The surface this antibody Fv covers on its target, a DUF2846 domain-containing protein from Myxococcota, is a set of beta strands and neighbouring loops, where charged side chains lie among hydrophobic ones.

The target sequence is: MRLRVSFEKPGFFLNAPRLLVRLDGRTLFDGSFKEGFDVSLDVQPGRHVIETFIGPRPDFARTQRIELALTTEGGYRDVPAVEARLRYSRLTGNFERKASLSTRV

The starting design is: VH: QVQLVQSGAEVKKPGASVKVSCKASGYTFTDDLMHWVRQAPGQGLEWMGVINPGNGLSKYAQNFQDRVTMTRDTSISTAYMELSRLRSDDTAVYYCARENLEEGLQAFDYWGQGTTVTVSS VL: DIVMSQSPSSLSASVGDRVTITCKSSQSENPGIVQLSTLAWYQQKPGKSPKLLIYWASTRASGVPDRFSGSGSGTDFTLTISSLQPEDFATYYCQQSDDDSTFGQGTKLEIK

Predicted structure:
């Protein structure tokens, strides 16, 4: 099935920390937080874990773990496409544990 | 040792304001969130809002949006919650509580001892 | 907007019993979508501040005895005490933080 993980480029951001994003331990993005990212890949149905790390290595200032449960249930005959848009909180300076999710036809 | 020590009990009349303090120690005050939660006598826990002492940003529960102000003084590692236009049903124990941002808990791992606020004529 | 409903509101049990408390979120998840959990459990004894027991639905907080366990996902969550001890007399609250933080109404556990 298809999984798209994205983070929309933030607007007014003068000092951009490093952003590292992993899916099940595989690096999806390693770059500047202000660039955003948009990565699509094929994954198996089941449990997946997105990890985000904001700040300089090795002691990232903010880390987040977003757990996904992906299934073909819900009437889709073909492998569904799931989009996970990461949500950033200016209050916390970190990603939220809950991504904005949509299923694509 | 993480500790949150709150100011003492308050007795107020309807229409007044109250300001409760919460002094943090045992961690870097600006690294984590400070939440405020109240509990009316014999009732459950009610979330009031949160401040990030690091940037001063806050978010309030809808029911308190027009009456609550959360502030902090980073020089003394102290958070404040001020509730205005007090009513008798604001009688409660008020707690400060920490959320550890480094681990992304989204849960409150340390709580203050509570401050009893009584609103009566 | 999210309501957390606990069941039961109160119960009595004996030392050594297995006790289960449930928590249900009014927010539903769409099929085939991310399963996210910010669910936490707290213990509060009379006259004391709440104490964090479980976060992320199933992770025990530091210093919490192994007899406490959390499970569930989506909208249905449980706290289990595998062998009830006298010191477990308390009120238990669930909490979600997917949006603004919301607590369940509490479950009072009395020891026979």
């Amino acid at each position: 099935m298809r999984l798209r993980v994205s983070f929309e480029k933030p607007g007014f951001f003068l000092n951009a920390p490093r952003l590292l994003v992993r899916l099940d331990g595989r690096t999806l993005f390693d770059g500047s937080f202000k660039e955003g990212f948009d990565v699509s890949l094929d994954v198996q149905p089941g449990r997946h874990v997105i990890e985000t790390f904001i700040g300089p290595r090795p002691d990232f200032a903010r880390t987040q773990r977003i757990e996904l449960a992906l299934t073909t249930e819900g009437g889709y005959r073909d492998v569904p496409a799931v989009e996970a848009r990461l949500r950033y909180s200016r209050l916390t300076g970190n990603f939220e544990r809950k991504a904005s999710l949509s299923t694509r036809v | 040792q993480v500790q949150l020590v709150q100011s003492g009990a308050e007795v107020k009349k309807p229409g007044a304001s109250v300001k409760v303090s919460c002094k943090a120690s045992g961690y870097t005050f600006t690294d984590d969130l400070m939440h405020w939660v109240r509990q009316a006598p014999g009732q459950g826990l009610e979330w009031m809002g949160v401040i990030n002492p690091g940037n001063g940003l806050s978010k309030y529960a809808q029911n308190f949006q027009d009456r609550v102000t959360m502030t902090r003084d980073t020089s003394i590692s102290t958070a404040y919650m001020e509730l205005s236009r007090l009513r008798s049903d604001d009688t409660a124990v008020y707690y400060c509580a920490r959320e550890n941002l480094e681990e992304g808990l989204q849960a409150f791992d340390y709580w203050g001892q509570g401050t009893t606020v009584t609103v009566s004529s | 907007d999210i309501v957390m409903s606990q069941s039961p509101s109160s119960l009595s049990a004996s030392v050594g019993d297995r006790v289960t408390i449930t928590c249900k979120s009014s927010q539903s998840e769409n099929p085939g979508i991310v399963q996210l959990s910010t669910l936490a459990w707290y213990q509060q004894k009379p006259g004391k501040s709440p104490k964090l027991l479980i976060y992320w639905a199933s992770t025990r907080a530091s210093g919490v005895p192994d007899r406490f366990s959390g499970s569930g996902s989506g909208t249905d969550f449980t706290l289990t005490i595998s062998s009830l001890q006298p010191e477990d007399f308390a009120t238990y609250y669930c909490q979600q933080s997917d949006d603004d933080s919301t607590f369940g109404q509490g479950t009072k556990l009395e020891i026979k």

All structures and outcomes here are predictions, with no experiment behind them. Binder residues are marked HC for the heavy chain or LC for the light chain, and unmarked residues belong to the target. Numbering runs sequentially along each chain. Each design is compared with the parent sequence, meaning the best one so far.

Does binding survive HC D31E intact? Yes, it is predicted to stay about the same. In CDR-H1, HC Asp31 has no lasting contact with the target, while the longer glutamate reaches Arg62 and forms a salt bridge. Exposed ion pairs often gain little over contact with water, which may be why the parent sequence stands.

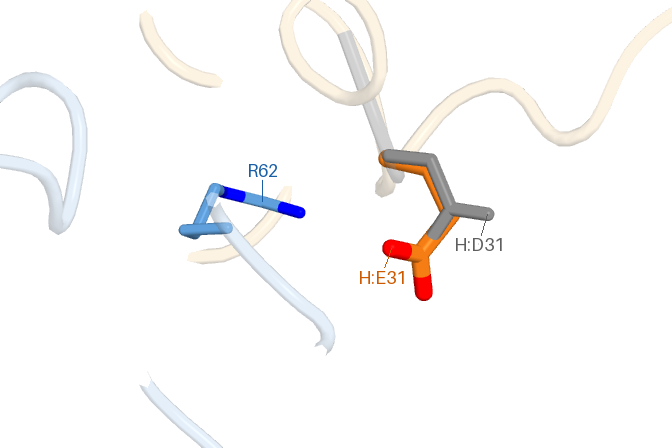
HC D31E beside Arg62, with the old side chain gray, the new one orange and target residues blue. Here and below, any dashes link polar atoms that lie close in one sampled model; only those that persist from model to model count as bonds in the text.

Does HC N52L weaken binding? Yes, the predicted loss is large. HC Asn52, in CDR-H2, hydrogen bonds to the backbone of Leu91. Leucine is similar in size but its side chain cannot make that bond, and the variant has no reliable placement on the target. The amide probably anchors this loop.

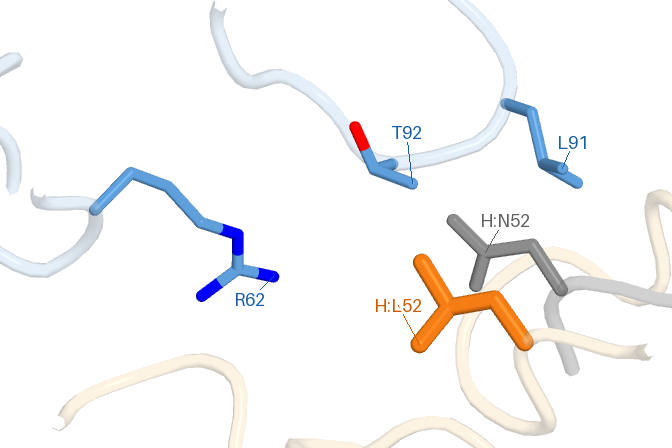
HC N52L with target residues Arg62, Leu91 and Thr92.

Is LC I33V a gain, a loss or neutral for binding? A predicted gain. In CDR-L1, LC Ile33 rests against Leu101 and Thr103. Valine keeps Leu101 and trades Thr103 for Leu68, Leu70 and Val82, suggesting that the smaller side chain settles better into this hydrophobic patch. This design becomes the parent sequence.

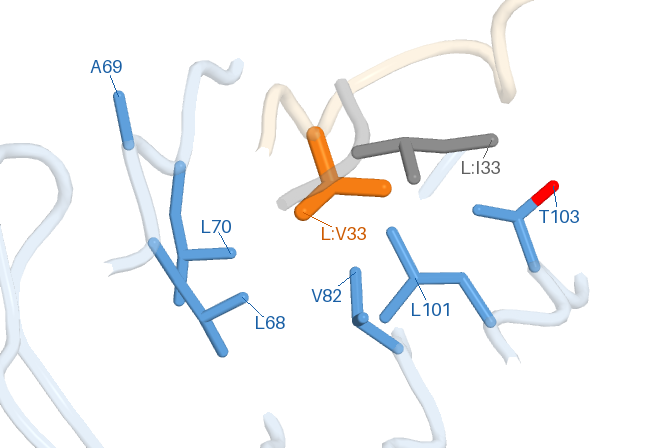
LC I33V among Leu68, Leu70, Val82, Leu101 and Thr103.

Are HC L101F and HC Q106F together likely to strengthen binding? No, they are expected to weaken it greatly. In CDR-H3, HC Leu101 lies against Thr92 and HC Gln106 against Arg97. With two phenylalanines, no dependable binding arrangement emerges. The rings may be too bulky, though neither mutation can be blamed alone.

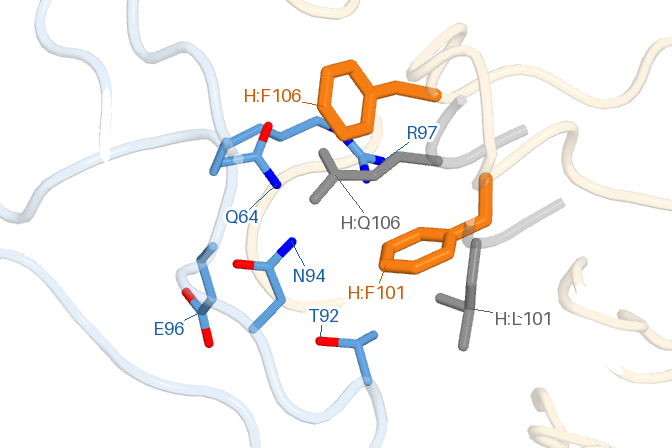
HC L101F and HC Q106F with Gln64, Thr92 and Arg97.

How does HC Q106N compare with the parent sequence? It is predicted to outperform it by a wide margin, and is carried forward. Glutamine only leans on Arg97, whereas asparagine keeps that contact and hydrogen bonds to both Gln64 and Arg97. HC Leu101 shifts from Thr92 to Arg62 and pairs its backbone with that of Thr63, while HC Leu33 takes over at Thr92. LC Asn30 and LC Gln35 lose touch with target Leu101. The shorter amide seems to draw CDR-H3 against the strand.

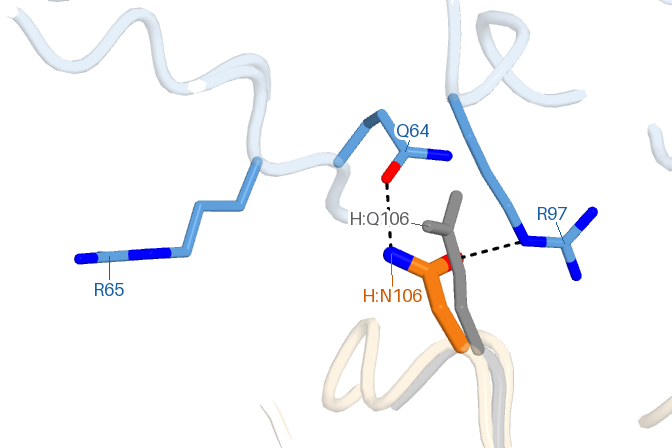
HC Q106N near Gln64, Arg65 and Arg97, with the old binder laid onto the new pose.

Might LC L36Y make this a weaker binder? Not weaker in the prediction, just equivalent, so leucine stays. Both residues touch Glu67 and share a backbone hydrogen bond with it. Tyrosine also reaches Arg47 and Ala69, while LC Gln35 regains target Leu101 but loses its bond to the Arg97 backbone. These changes in CDR-L1 may cancel out.

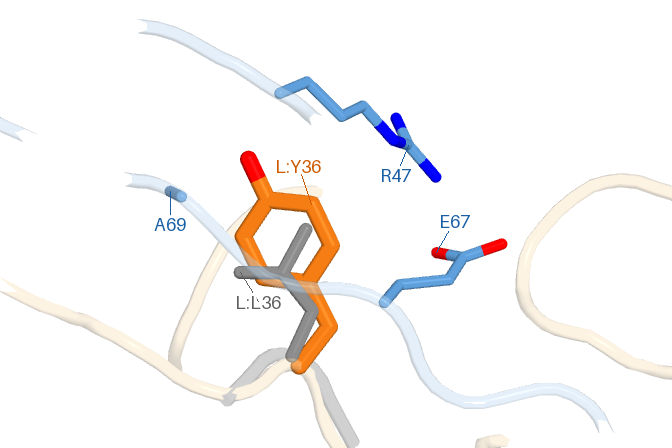
LC L36Y with Arg47, Glu67 and Ala69.

Does binding hold up under LC P31L? Yes, it is modelled as essentially unchanged, and the parent sequence is retained. LC Pro31 in CDR-L1 touches Gly74, while leucine finds no stable partner. Neither that contact nor the rigidity of proline appears to matter much.

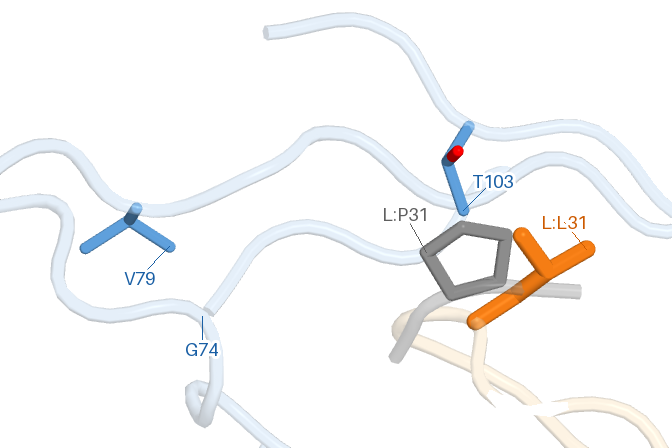
LC P31L with Gly74, Val79 and Thr103.

Does HC N106Y weaken binding? Yes, and severely, by the prediction. Tyrosine still lies against Arg97, but replaces the asparagine's bonds to Gln64 and Arg97 with one to the Arg97 backbone. The salt bridge from HC Glu99 to Arg97 disappears, as does the hold of HC Leu101 on Arg62 and Thr63. A large ring here probably displaces the surrounding loop.

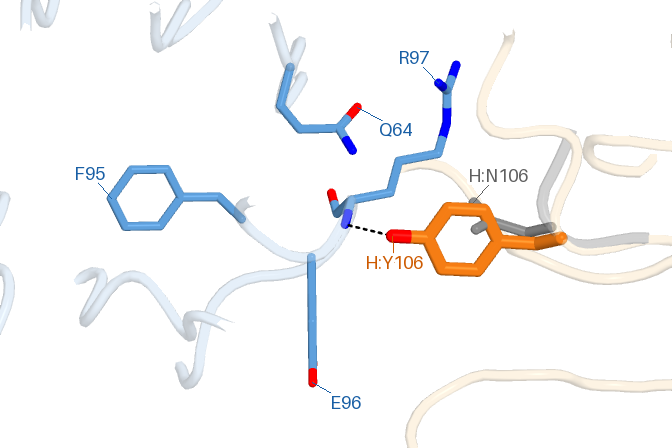
HC N106Y near Gln64, Glu96 and Arg97, with the old binder laid onto the new pose.

Would you call HC L101K a gain, a loss or neutral? A loss of predicted binding. HC Leu101 rests on Arg62 and bonds to the Thr63 backbone. Lysine instead brings a positive charge close to that arginine, and neighbouring HC Glu102 loses its backbone bond to Ala61. Repulsion plausibly loosens CDR-H3 from the strand.

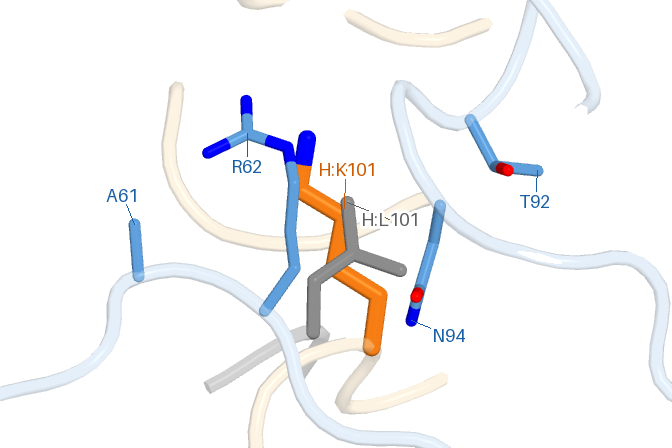
HC L101K with Ala61, Arg62 and Thr92.

Is LC Q35R likely to strengthen binding? No, it is predicted to be far weaker. LC Gln35 in CDR-L1 nestles among Ile66, Leu68 and Lys98 and hydrogen bonds to the backbones of Arg97 and Ala99. The variant cannot be placed with confidence, so its contacts are unknown. A longer, positive side chain probably fits poorly in a niche beside basic residues.

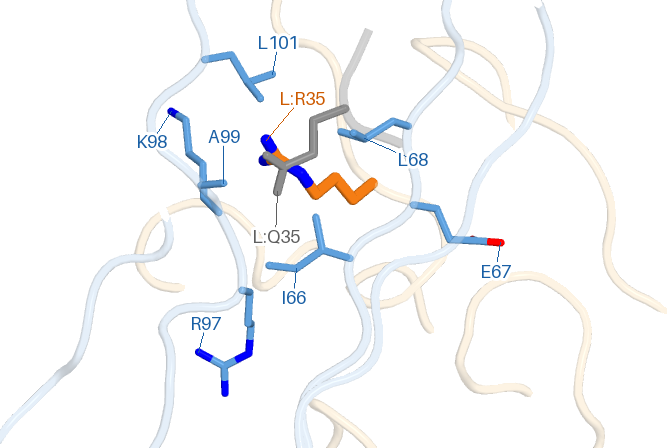
LC Q35R near Ile66, Leu68, Arg97, Lys98 and Ala99, with the variant laid onto the earlier pose.

How does HC G104Q fare against the parent sequence? It probably just matches it, and is not kept. HC Gly104 in CDR-H3 bonds to Thr63 through its backbone, while glutamine bonds to both the backbone and side chain of Thr63. Packing grows around Arg90 and Leu91, but HC Leu101 and HC Glu102 lose their backbone pairing with Thr63 and Ala61. The trade looks even.

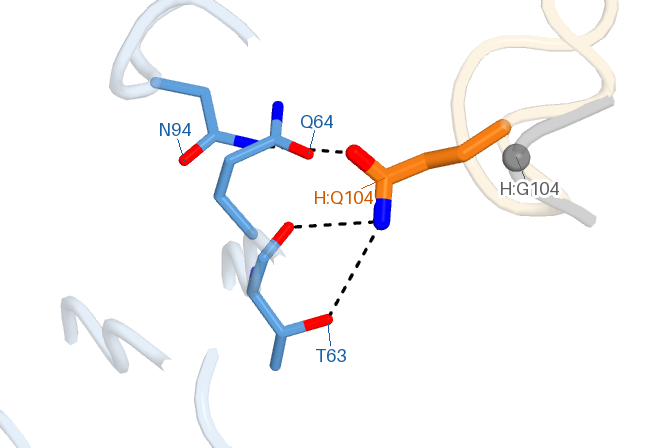
HC G104Q near Thr63, Gln64 and Asn94, with the old binder laid onto the new pose.

Would LC D98W leave us with a weaker binder? No, the computed result is about equal, and aspartate remains. At this CDR-L3 position, both side chains lie against Lys98. New contacts from HC Asp31 to Arg57 and LC Leu36 to Ala69 bring no clear benefit. A negative charge seems dispensable here despite the nearby lysine.

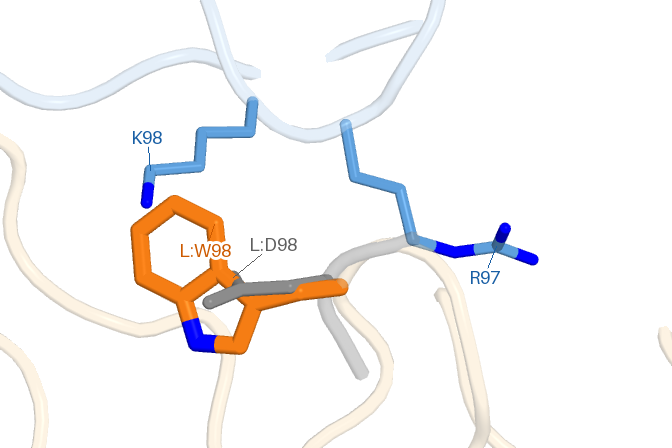
LC D98W with Arg97 and Lys98.

Does binding survive HC E102R combined with LC L39Y? Yes, and it is predicted to improve, so both enter the parent sequence. In CDR-H3, HC Arg102 keeps the glutamate's backbone bond to Thr63 but not the one to Ala61. LC position 39 has no consistent target contact as either leucine or tyrosine.

Elsewhere, LC Gln35 gains packing against Ala99 and Leu101, and LC Ser37 bonds to the Glu67 backbone, while HC Asn106, LC Gln35 and LC Ser97 give up hydrogen bonds to Arg97. CDR-L1 may be better seated, but the contacts do not clearly explain the gain, and neither mutation can claim it alone.

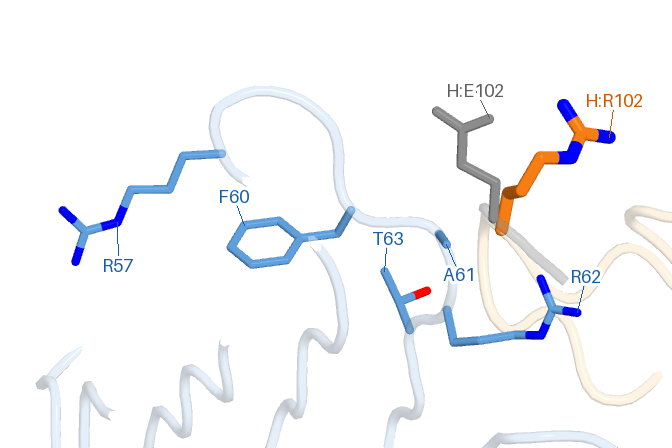
HC E102R with Arg57, Ala61, Arg62 and Thr63.

Do LC Q35L and LC L36K together weaken binding? Yes, that is the prediction. LC Leu35 only grazes Lys98, giving up the glutamine's broad packing and its bond to the Ala99 backbone. LC Lys36 still touches Glu67, but loses the backbone pairing and puts positive charge near Arg47. LC Val33 also leaves Leu70 and Val82. Either mutation, or both, could be responsible.

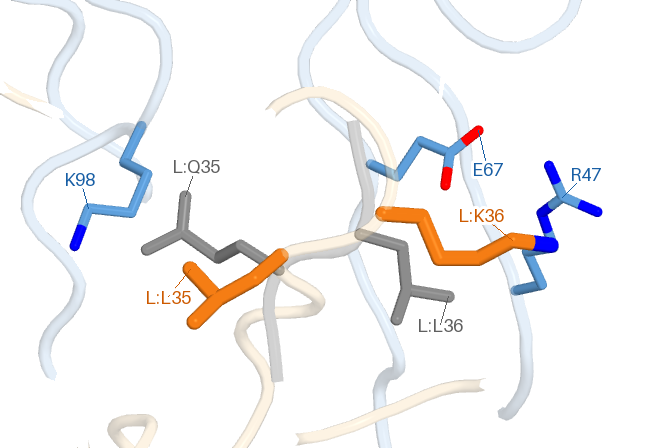
LC Q35L and LC L36K near Arg47, Glu67 and Lys98, with the old binder laid onto the new pose.

Is HC S58T with LC Q35N a gain, a loss or neutral? A predicted loss. In CDR-H2, serine and threonine alike just brush Leu91. LC Asn35 keeps an amide but only skims its neighbours, without the glutamine's bond to Ala99. Insufficient reach is the likelier explanation, although the pair does not isolate it.

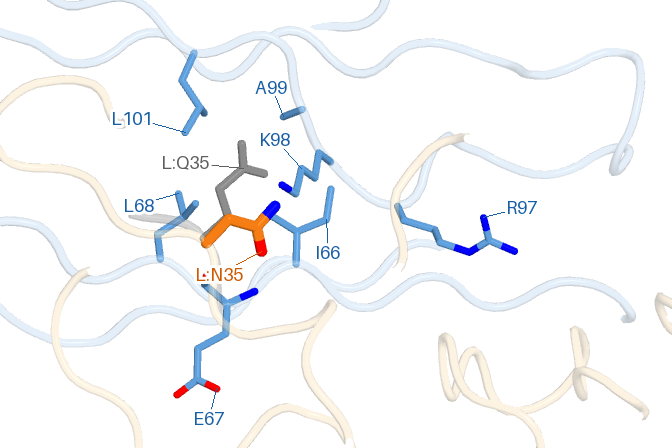
LC Q35N with Ile66, Leu68, Lys98, Ala99 and Leu101.

Is LC G32A likely to strengthen binding? No, it is predicted to be neutral, and glycine stays. This CDR-L1 position pairs its backbone with that of Thr71 either way. The added methyl group touches Val79, apparently to little effect.

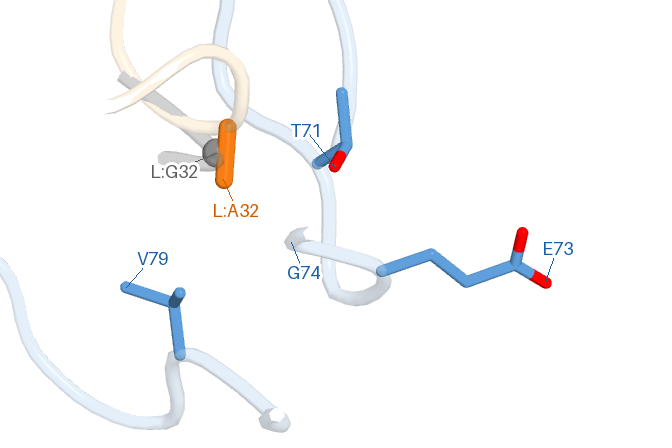
LC G32A with Thr71, Glu73 and Val79.

How does LC G32L measure up to the parent sequence? It probably performs about as well, without replacing it. The backbone bond to Thr71 persists, and leucine reaches Pro80 and Thr103. Taken with alanine, this suggests there is room for a side chain but little reward for one.

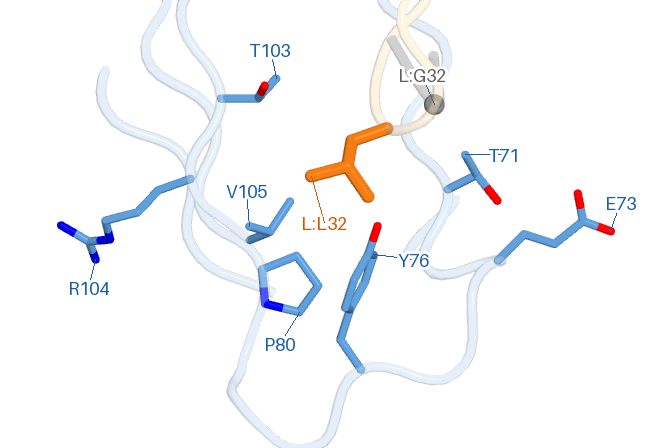
LC G32L with Thr71, Pro80 and Thr103.

Could HC N106D make this a weaker binder? Yes, it is modelled as weaker. Aspartate stays against Arg97 and forms a salt bridge with it, but lacks the asparagine's hydrogen bond to Gln64. Backbone bonds from HC Asp31 to Arg62 and HC Leu101 to Thr63 also go. An amide can donate a hydrogen bond where a carboxylate cannot, and that seems worth more here than an opposite charge.

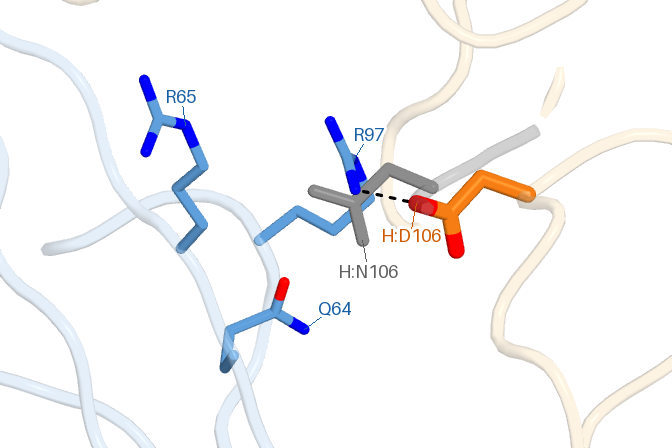
HC N106D with Gln64, Arg65 and Arg97.

The best design overall carries HC E102R, HC Q106N, LC I33V and LC L39Y. It ranks far above the start, and its interface is predicted with confidence.

Its sequence is: VH: QVQLVQSGAEVKKPGASVKVSCKASGYTFTDDLMHWVRQAPGQGLEWMGVINPGNGLSKYAQNFQDRVTMTRDTSISTAYMELSRLRSDDTAVYYCARENLREGLNAFDYWGQGTTVTVSS VL: DIVMSQSPSSLSASVGDRVTITCKSSQSENPGVVQLSTYAWYQQKPGKSPKLLIYWASTRASGVPDRFSGSGSGTDFTLTISSLQPEDFATYYCQQSDDDSTFGQGTKLEIK

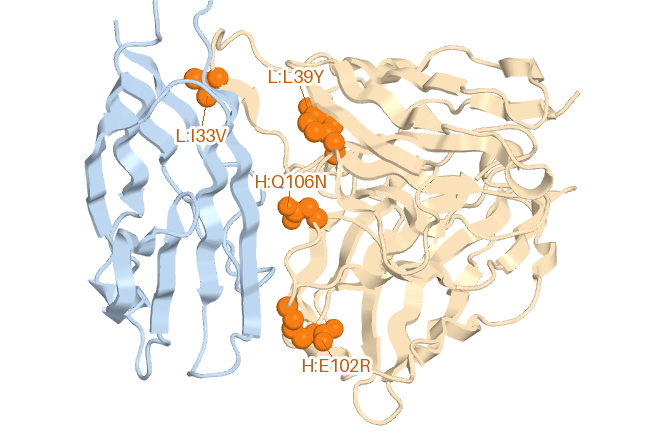
The whole final complex, with the target pale blue, the binder pale orange and side chains that differ from the start as orange spheres.

So what does this target want from a binder? The predictions favor loops that hydrogen bond to its backbone, supported by side chains of well-matched length. On the heavy chain, they favor HC Asn52 at the Leu91 backbone, the short neutral amide of HC Asn106 between Gln64 and Arg97, and an aliphatic HC Leu101 against Arg62 and Thr92, with HC Glu99 supplying the salt bridge to Arg97. On the light chain, they favor a small hydrophobic LC Val33 on Leu70, Val82 and Leu101, the longer amide of LC Gln35 reaching Ala99, and CDR-L1 backbone pairing along Glu67, Ala69 and Thr71. HC Arg102 and LC Tyr39 are supported only as a pair.

The predictions disfavor losing the amide at HC 52, a bulky ring or an acid at HC 106, replacing LC Gln35, and lysine facing Arg62 or, less certainly, Arg47. HC 31 and 104 and LC 31, 32 and 98 tolerate the mutations tried, as LC 36 does tyrosine, but extra contacts at these positions bring no predicted gain.